The target is HPr, a small phosphocarrier protein, here from the bacterial phylum Fibrobacterota. Its binding site combines a short helix with neighbouring strands and loops, and the binder is a nanobody.

Target sequence: MITKIFTVSNKLGIHARPAGMIVDITGQAKSDVSIVFEGSKANAKSILNVMMLAIPAGSEVKFEIDGDDEELVVQQLEKLFDDHFNEEPC

Starting nanobody: QLQLVESGGGLVQPGGSLRLSCEASGFTFSNYITGWYRQAPGKQRELVAYITSDGITNYADSVKGRFTISRDNAKNTVYLQMNSLRPEDTAIYYCAKVLIFSDEPNKFYWGKGTPVTVSS

Here is the predicted structure of the unmutated complex.
Amino acid sequence: MITKIFTVSNKLGIHARPAGMIVDITGQAKSDVSIVFEGSKANAKSILNVMMLAIPAGSEVKFEIDGDDEELVVQQLEKLFDDHFNEEPC
Amino acid sequence: QLQLVESGGGLVQPGGSLRLSCEASGFTFSNYITGWYRQAPGKQRELVAYITSDGITNYADSVKGRFTISRDNAKNTVYLQMNSLRPEDTAIYYCAKVLIFSDEPNKFYWGKGTPVTVSS
Repeated sequence: MITKIFTVSNKLGIHARPAGMIVDITGQAKSDVSIVFEGSKANAKSILNVMMLAIPAGSEVKFEIDGDDEELVVQQLEKLFDDHFNEEPC
Repeated sequence: QLQLVESGGGLVQPGGSLRLSCEASGFTFSNYITGWYRQAPGKQRELVAYITSDGITNYADSVKGRFTISRDNAKNTVYLQMNSLRPEDTAIYYCAKVLIFSDEPNKFYWGKGTPVTVSS
């Protein structure tokens, strides 16, 4: 299992578009993927779960990834967050 | 004017029950997701449960088996039935309605909150 913390650095935070980009990665994963924000933990393979966390810009968010492809999944998520979801950065 | 009004909060002993209501007015769209959130003093807001317009539900692990979200579309009201209440459930409970746009940020509409205290 890999645990990774990312910073949400795009100006608009995790709205439907970034949530969809996350699920494009996690939906293809063989690994179990959880997203954790403050007191909330949810299955990161559901776009609704990701959106309903209401994660604002500047937040830290944690992913827990457990499975055969966990290293690939974390690399893909890292690139996505590093690129600010291809949106205007903070 | 869009409004969400929460009610049903109060003081209850551990093991007790409360039912929260979220009554919506001024909303003309039928495709909202309704969520219940809570925020305890000195803590960040957390998602408790949500229900989609077609009846799909989801719960935080901390409330599964104890809380039930439901809706009455005729009254434009979403309910949160809270059973087996614990002191850690003490918080201000907020409802939100979320309208999702494919090419714009999500639009969250928040209620003013209803306080729940679970204490002996």

Numbering runs sequentially along each chain, not by an antibody scheme. At the start, binder I33, Y37, L47, Y50 and V98 gather around M52 on the target helix, while CDR3 reaches the target's L12, H15 and A54. All structures and effects described here are computed, not measured in an experiment. Each mutant is compared with the baseline, the best design so far.

## Mutant 1: G35R

Problem: What does G35R do in CDR1?

Solution: It is predicted to be very harmful. Binder G35 lightly brushes target M52, and with arginine the nanobody cannot be placed reliably. There is probably too little room here for a long, charged side chain.

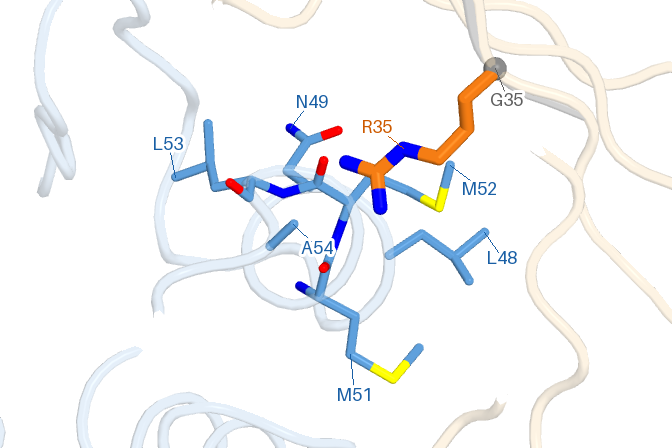
G35R overlaid on the earlier pose, with the old residue gray, the new one orange and target residues, including M51, M52 and L53, blue. Throughout, dashed lines are the polar contacts of just the one model drawn; some don't hold up in repeat predictions, and the text doesn't count them.

## Mutant 2: N106S

Problem: How does N106S, in CDR3, fare?

Solution: It comes out behind in the prediction. Asparagine rests against target H15 and hydrogen-bonds to the backbone of target A16. Serine, apparently too short for either, only grazes target M51. Binder E46 and P105 also lose their contacts with target G39 and L12, respectively.

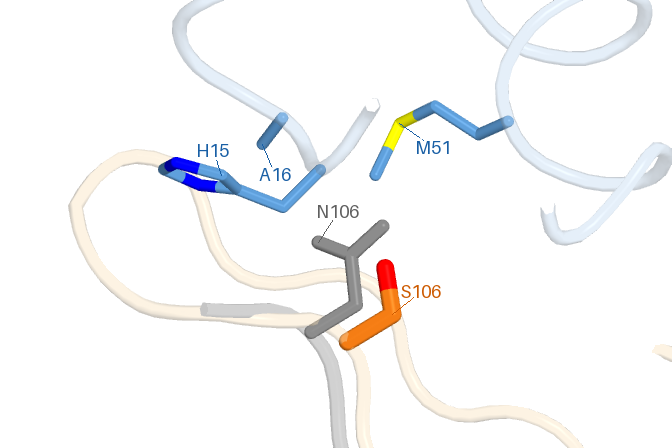
N106S beside target H15, A16 and M51.

## Mutant 3: E104H

Problem: What happens when E104H removes a negative charge from CDR3?

Solution: Predicted binding is much weaker. The glutamate has only a glancing contact with target H15, yet the mutant yields no dependable binding arrangement. The contacts do not explain so large an effect.

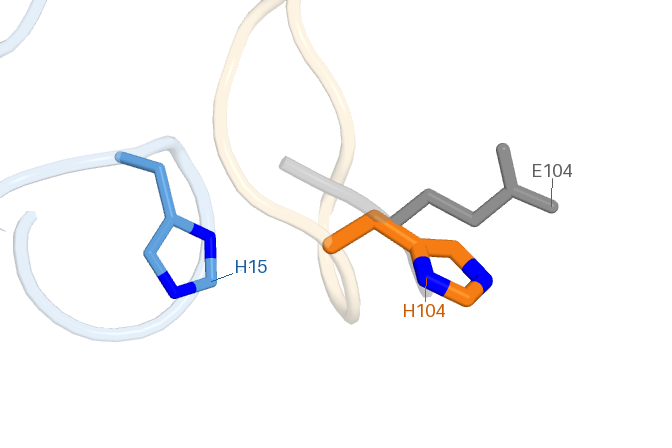
E104H overlaid on the earlier pose, near target H15.

## Mutant 4: F101I

Problem: F101I trades a CDR3 ring for a branched side chain. What follows?

Solution: The substitution is predicted to be harmless, with no real gain, so the baseline stays. Phenylalanine skims target A16, and isoleucine makes no lasting contact. The ring seems to contribute little.

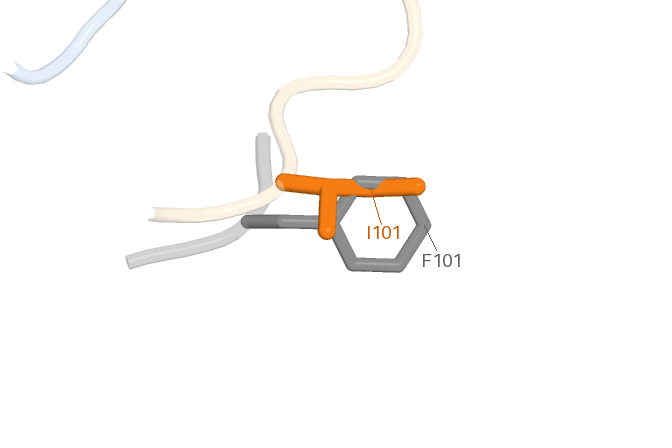
F101I, with no target residue close enough to draw.

## Mutant 5: I33E+N58H

Problem: How does I33E+N58H, spanning CDR1 and CDR2, compare?

Solution: It comes out far behind in the prediction. In the baseline, binder I33 lies against target M52 and binder N58 brushes target N49. The mutant's placement is uncertain. A charge beside methionine could be costly, but neither substitution is tested alone.

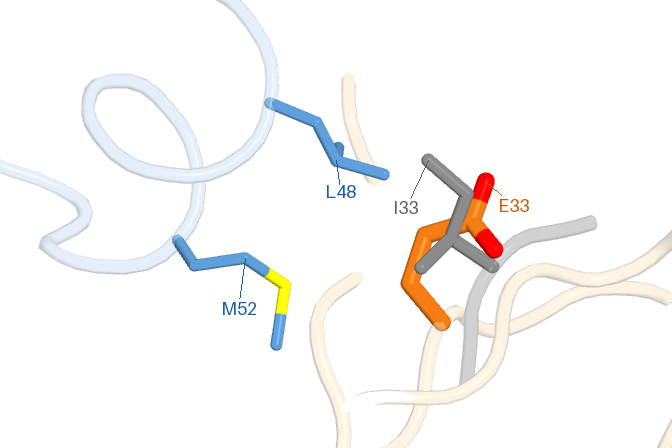
I33E beside target L48 and M52.

## Mutant 6: N58S+P105S

Problem: What comes of putting serines in CDR2 and CDR3 with N58S+P105S?

Solution: The predicted effect is strongly negative, and no trustworthy complex emerges. Binder P105 normally leans on target L12, while binder N58 sits at the edge of target N49. Losing proline may loosen CDR3, although either substitution could be responsible.

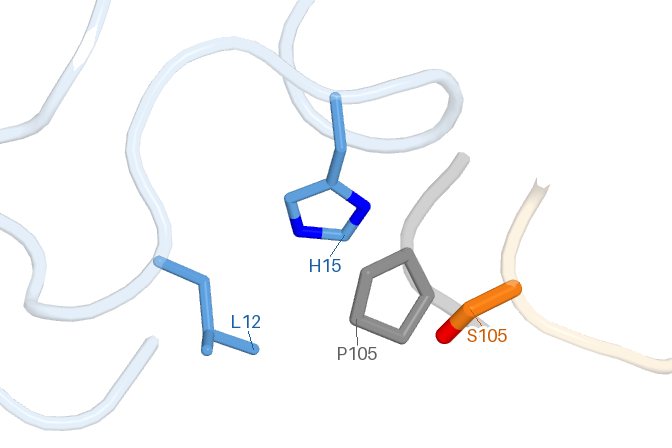
P105S overlaid on the earlier pose, near target L12 and H15.

## Mutant 7: I33L+N106H

Problem: What does I33L+N106H do across CDR1 and CDR3?

Solution: This mutant is expected to be a much weaker binder. It alters both the isoleucine against target M52 and the asparagine engaging target H15 and A16, leaving no reliable pose. Leucine keeps the hydrophobic character but changes the shape, and histidine adds bulk. Their effects cannot be separated.

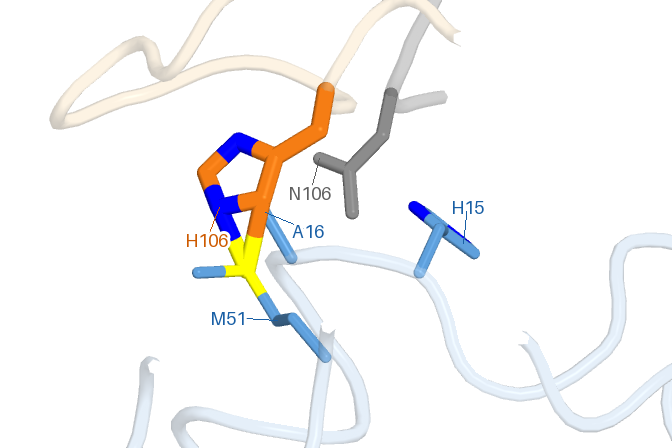
N106H beside target H15, A16 and M51.

## Mutant 8: Y50A

Problem: Y50A cuts a CDR2 side chain down to a methyl group. What is the result?

Solution: It is predicted to be helpful and becomes the baseline. Tyrosine contacts target L48, N49 and M52, with a hydrogen bond to N49. Alanine keeps only the L48 contact, and the nanobody shifts.

Binder I33 now meets target M51, binder Y37 meets target S40, and binder Q44 moves from target E38 to K41. Binder E46 leaves target G39, and binder L47 loses its backbone hydrogen bond to target S40. Removing the ring plausibly lets the whole face settle more comfortably.

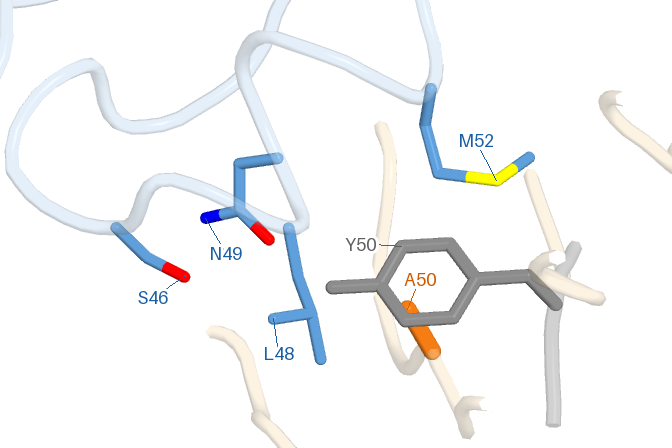
Y50A beside target S46, L48, N49 and M52.

## Mutant 9: F108R

Problem: What happens when F108R brings a positive charge into CDR3?

Solution: Predicted binding is stronger, and F108R joins Y50A in the baseline. Phenylalanine rests on target M52 and A54. Arginine instead hydrogen-bonds to the backbone of target M52 and lies along L53. Its reach and polar tip may suit this end of the helix, outweighing a lost hydrogen bond between binder R45 and the backbone of target E38.

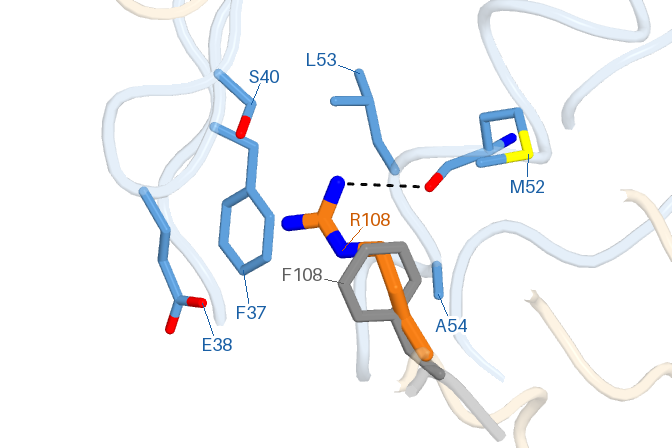
F108R with target E38, M52, L53 and A54 among its neighbours.

## Mutant 10: D103T

Problem: How does D103T, in CDR3, fare?

Solution: The predicted effect is neutral, and the substitution is not kept. Aspartate and threonine both just graze target L12, suggesting that the charge matters little here.

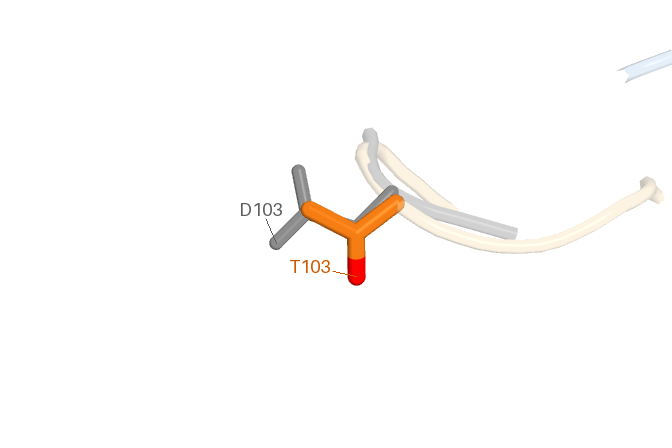
D103T, with no target residue near enough to show.

## Mutant 11: R108Y

Problem: R108Y returns an aromatic ring to this CDR3 position. What follows?

Solution: It comes out far behind in the prediction. Tyrosine preserves the hydrogen bond to the backbone of target M52, but lies against target M52 and A54, as phenylalanine does, instead of L53. That bond alone therefore seems insufficient to explain arginine's advantage.

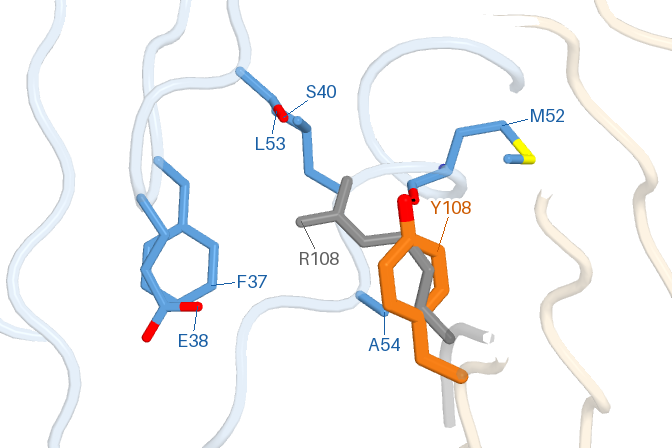
R108Y near target residues including M52, L53 and A54.

## Mutant 12: G35T

Problem: What does G35T do in CDR1?

Solution: It is predicted to be very harmful. Threonine presses on target M52, which glycine only brushes. Together with G35R, this suggests that the methionine needs the space glycine leaves open. An added contact can be a sign of crowding.

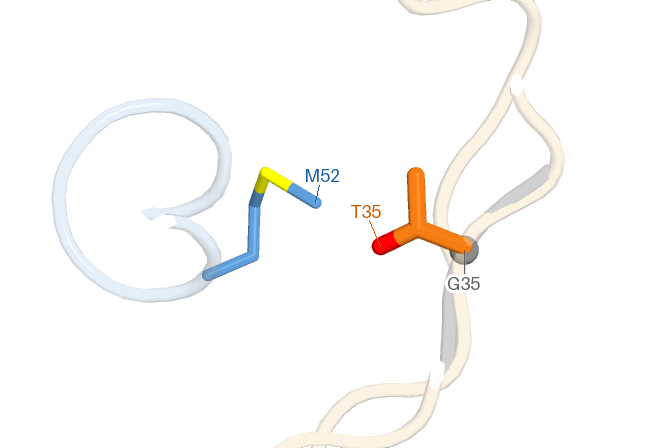
G35T beside target M52.

## Mutant 13: A96F

Problem: How does A96F, at the base of CDR3, compare?

Solution: Predicted binding is much weaker. The ring turns a faint contact with target M52 into a full one, and binder I33 gains target L48. However, binder L47 loses its backbone pairing with target K41 and its contacts with target A42 and N49. The bulk may lever the framework away.

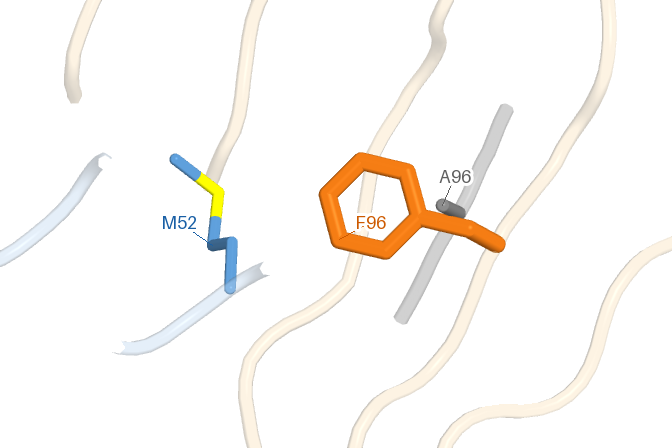
A96F beside target M52.

## Mutant 14: N106V

Problem: What happens when N106V makes this CDR3 position hydrophobic?

Solution: The predicted effect is negative. In the current baseline, asparagine only skims target I14, H15, M51 and A54. Valine sits more firmly on H15 and A54, and binder R108 gains target A54 and a hydrogen bond to the backbone of target L53. Binder V98 loses target A54, but the contacts offer no clear explanation overall.

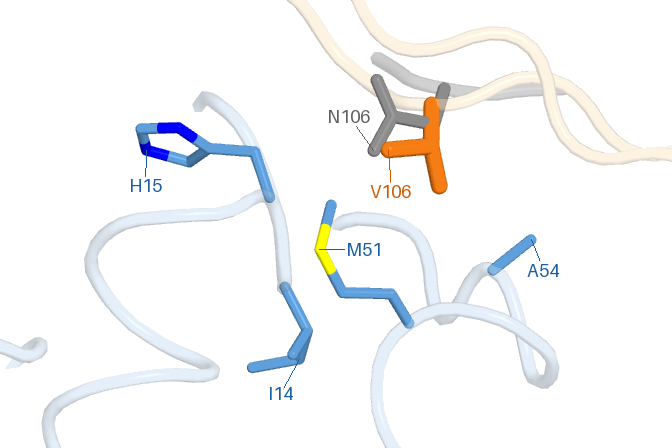
N106V beside target I14, H15, M51 and A54.

## Mutant 15: N58Q

Problem: N58Q lengthens a CDR2 side chain. What is the effect?

Solution: It comes out level in the prediction, so N58 stays. Asparagine hydrogen-bonds to target S46 and N49, whereas glutamine rests against target S46 and L48. Binder I33 and A50 also gain contact with target L48, so the packing may offset the lost bonds.

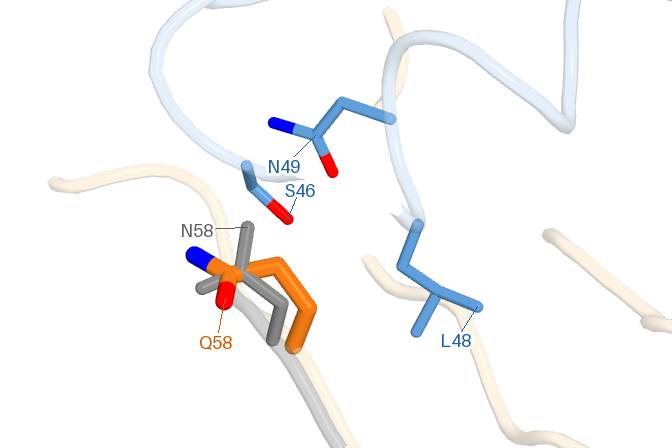
N58Q beside target S46, L48 and N49.

## Mutant 16: A96Y

Problem: What does A96Y do at the base of CDR3?

Solution: The mutant is expected to be a far weaker binder. Where alanine hardly reaches target M52, tyrosine lies against it and hydrogen-bonds to its backbone. Binder R108 loses its own bond to that backbone and its contact with target L53. Despite new contacts from binder I33, R45 and A50, a ring here again appears to displace useful neighbours.

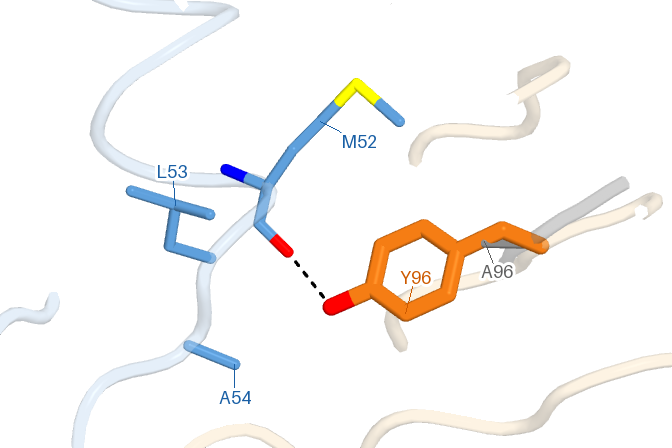
A96Y beside target M52, L53 and A54.

## Mutant 17: F29I

Problem: How does F29I, in CDR1, fare?

Solution: The predicted effect is strongly negative, with no convincing placement of the nanobody. Binder F29 has no persistent target contact, so the interface does not explain this. The ring may support the shape of CDR1 from within.

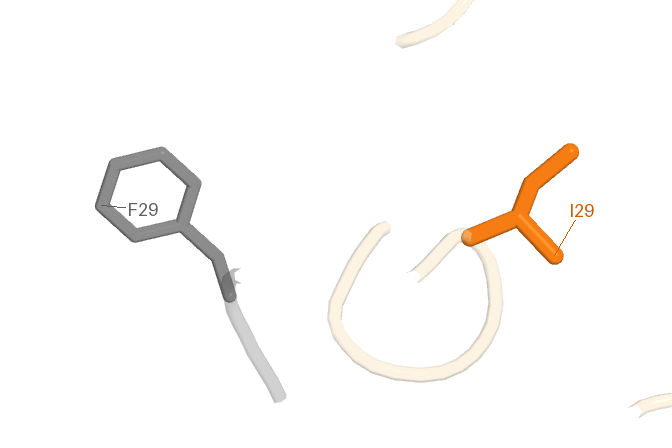
F29I overlaid on the earlier pose, with no target residue close enough to draw.

## Mutant 18: N106L+R108I

Problem: What comes of placing two hydrophobic side chains in CDR3 with N106L+R108I?

Solution: The pair comes out ahead in the prediction and becomes the baseline. Leucine settles against target H15, M51 and A54, which asparagine only skims. Isoleucine also meets target A54, giving up arginine's contact with target L53 and its hydrogen bond to the M52 backbone. Binder V98 loses target A54.

The pair may form a shared hydrophobic patch, with leucine reaching target M51 where the shorter valine does not. Neither substitution is tested alone, so the credit belongs to the combination.

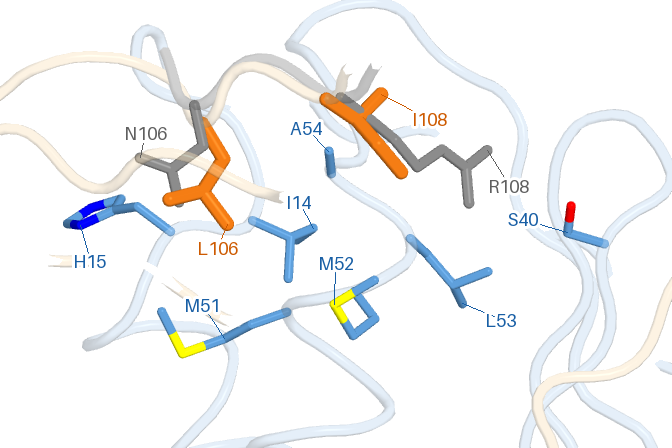
N106L+R108I near target residues including H15, M51, M52, L53 and A54.

## What this target wants

The best design is Y50A+N106L+R108I. Its predicted binding is much stronger than that of the starting nanobody, and its interface is modelled with confidence.

Final nanobody: QLQLVESGGGLVQPGGSLRLSCEASGFTFSNYITGWYRQAPGKQRELVAAITSDGITNYADSVKGRFTISRDNAKNTVYLQMNSLRPEDTAIYYCAKVLIFSDEPLKIYWGKGTPVTVSS

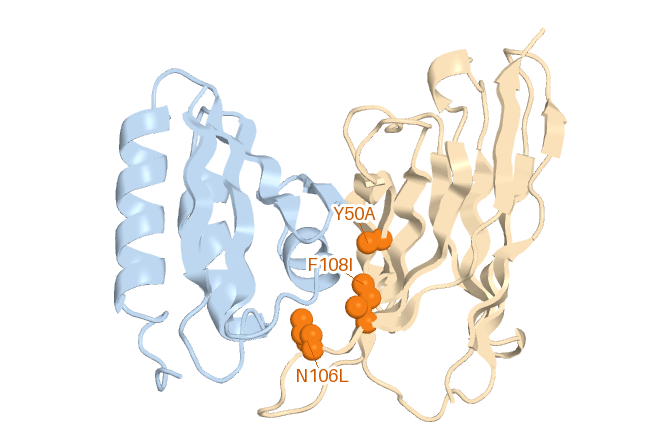
The final complex, with the target pale blue, the binder pale orange and the side chains changed by Y50A+N106L+R108I as orange spheres.

The predictions favor a roomy hydrophobic cradle for target M52, lined by binder I33, Y37, L47 and V98, with Y37 also hydrogen-bonding to the methionine's backbone. Beside it, binder R45 and L47 pair backbone to backbone with the target's G39 and K41 stretch. In CDR2, a small A50 joins T52 against target L48, while binder N58 hydrogen-bonds to target N49, though glutamine serves about as well.

In CDR3, the predictions favor nonpolar side chains: binder I100 on target M51, binder P105 on target L12, and binder L106 and I108 together across target H15, M51 and A54.

They disfavor added bulk at binder G35 and A96, serine or valine at 106 as single substitutions, and an aromatic ring at 108. Binder F29 and E104 also look worth keeping, since replacing a residue can be costly in the prediction even when it has little or no contact with the target.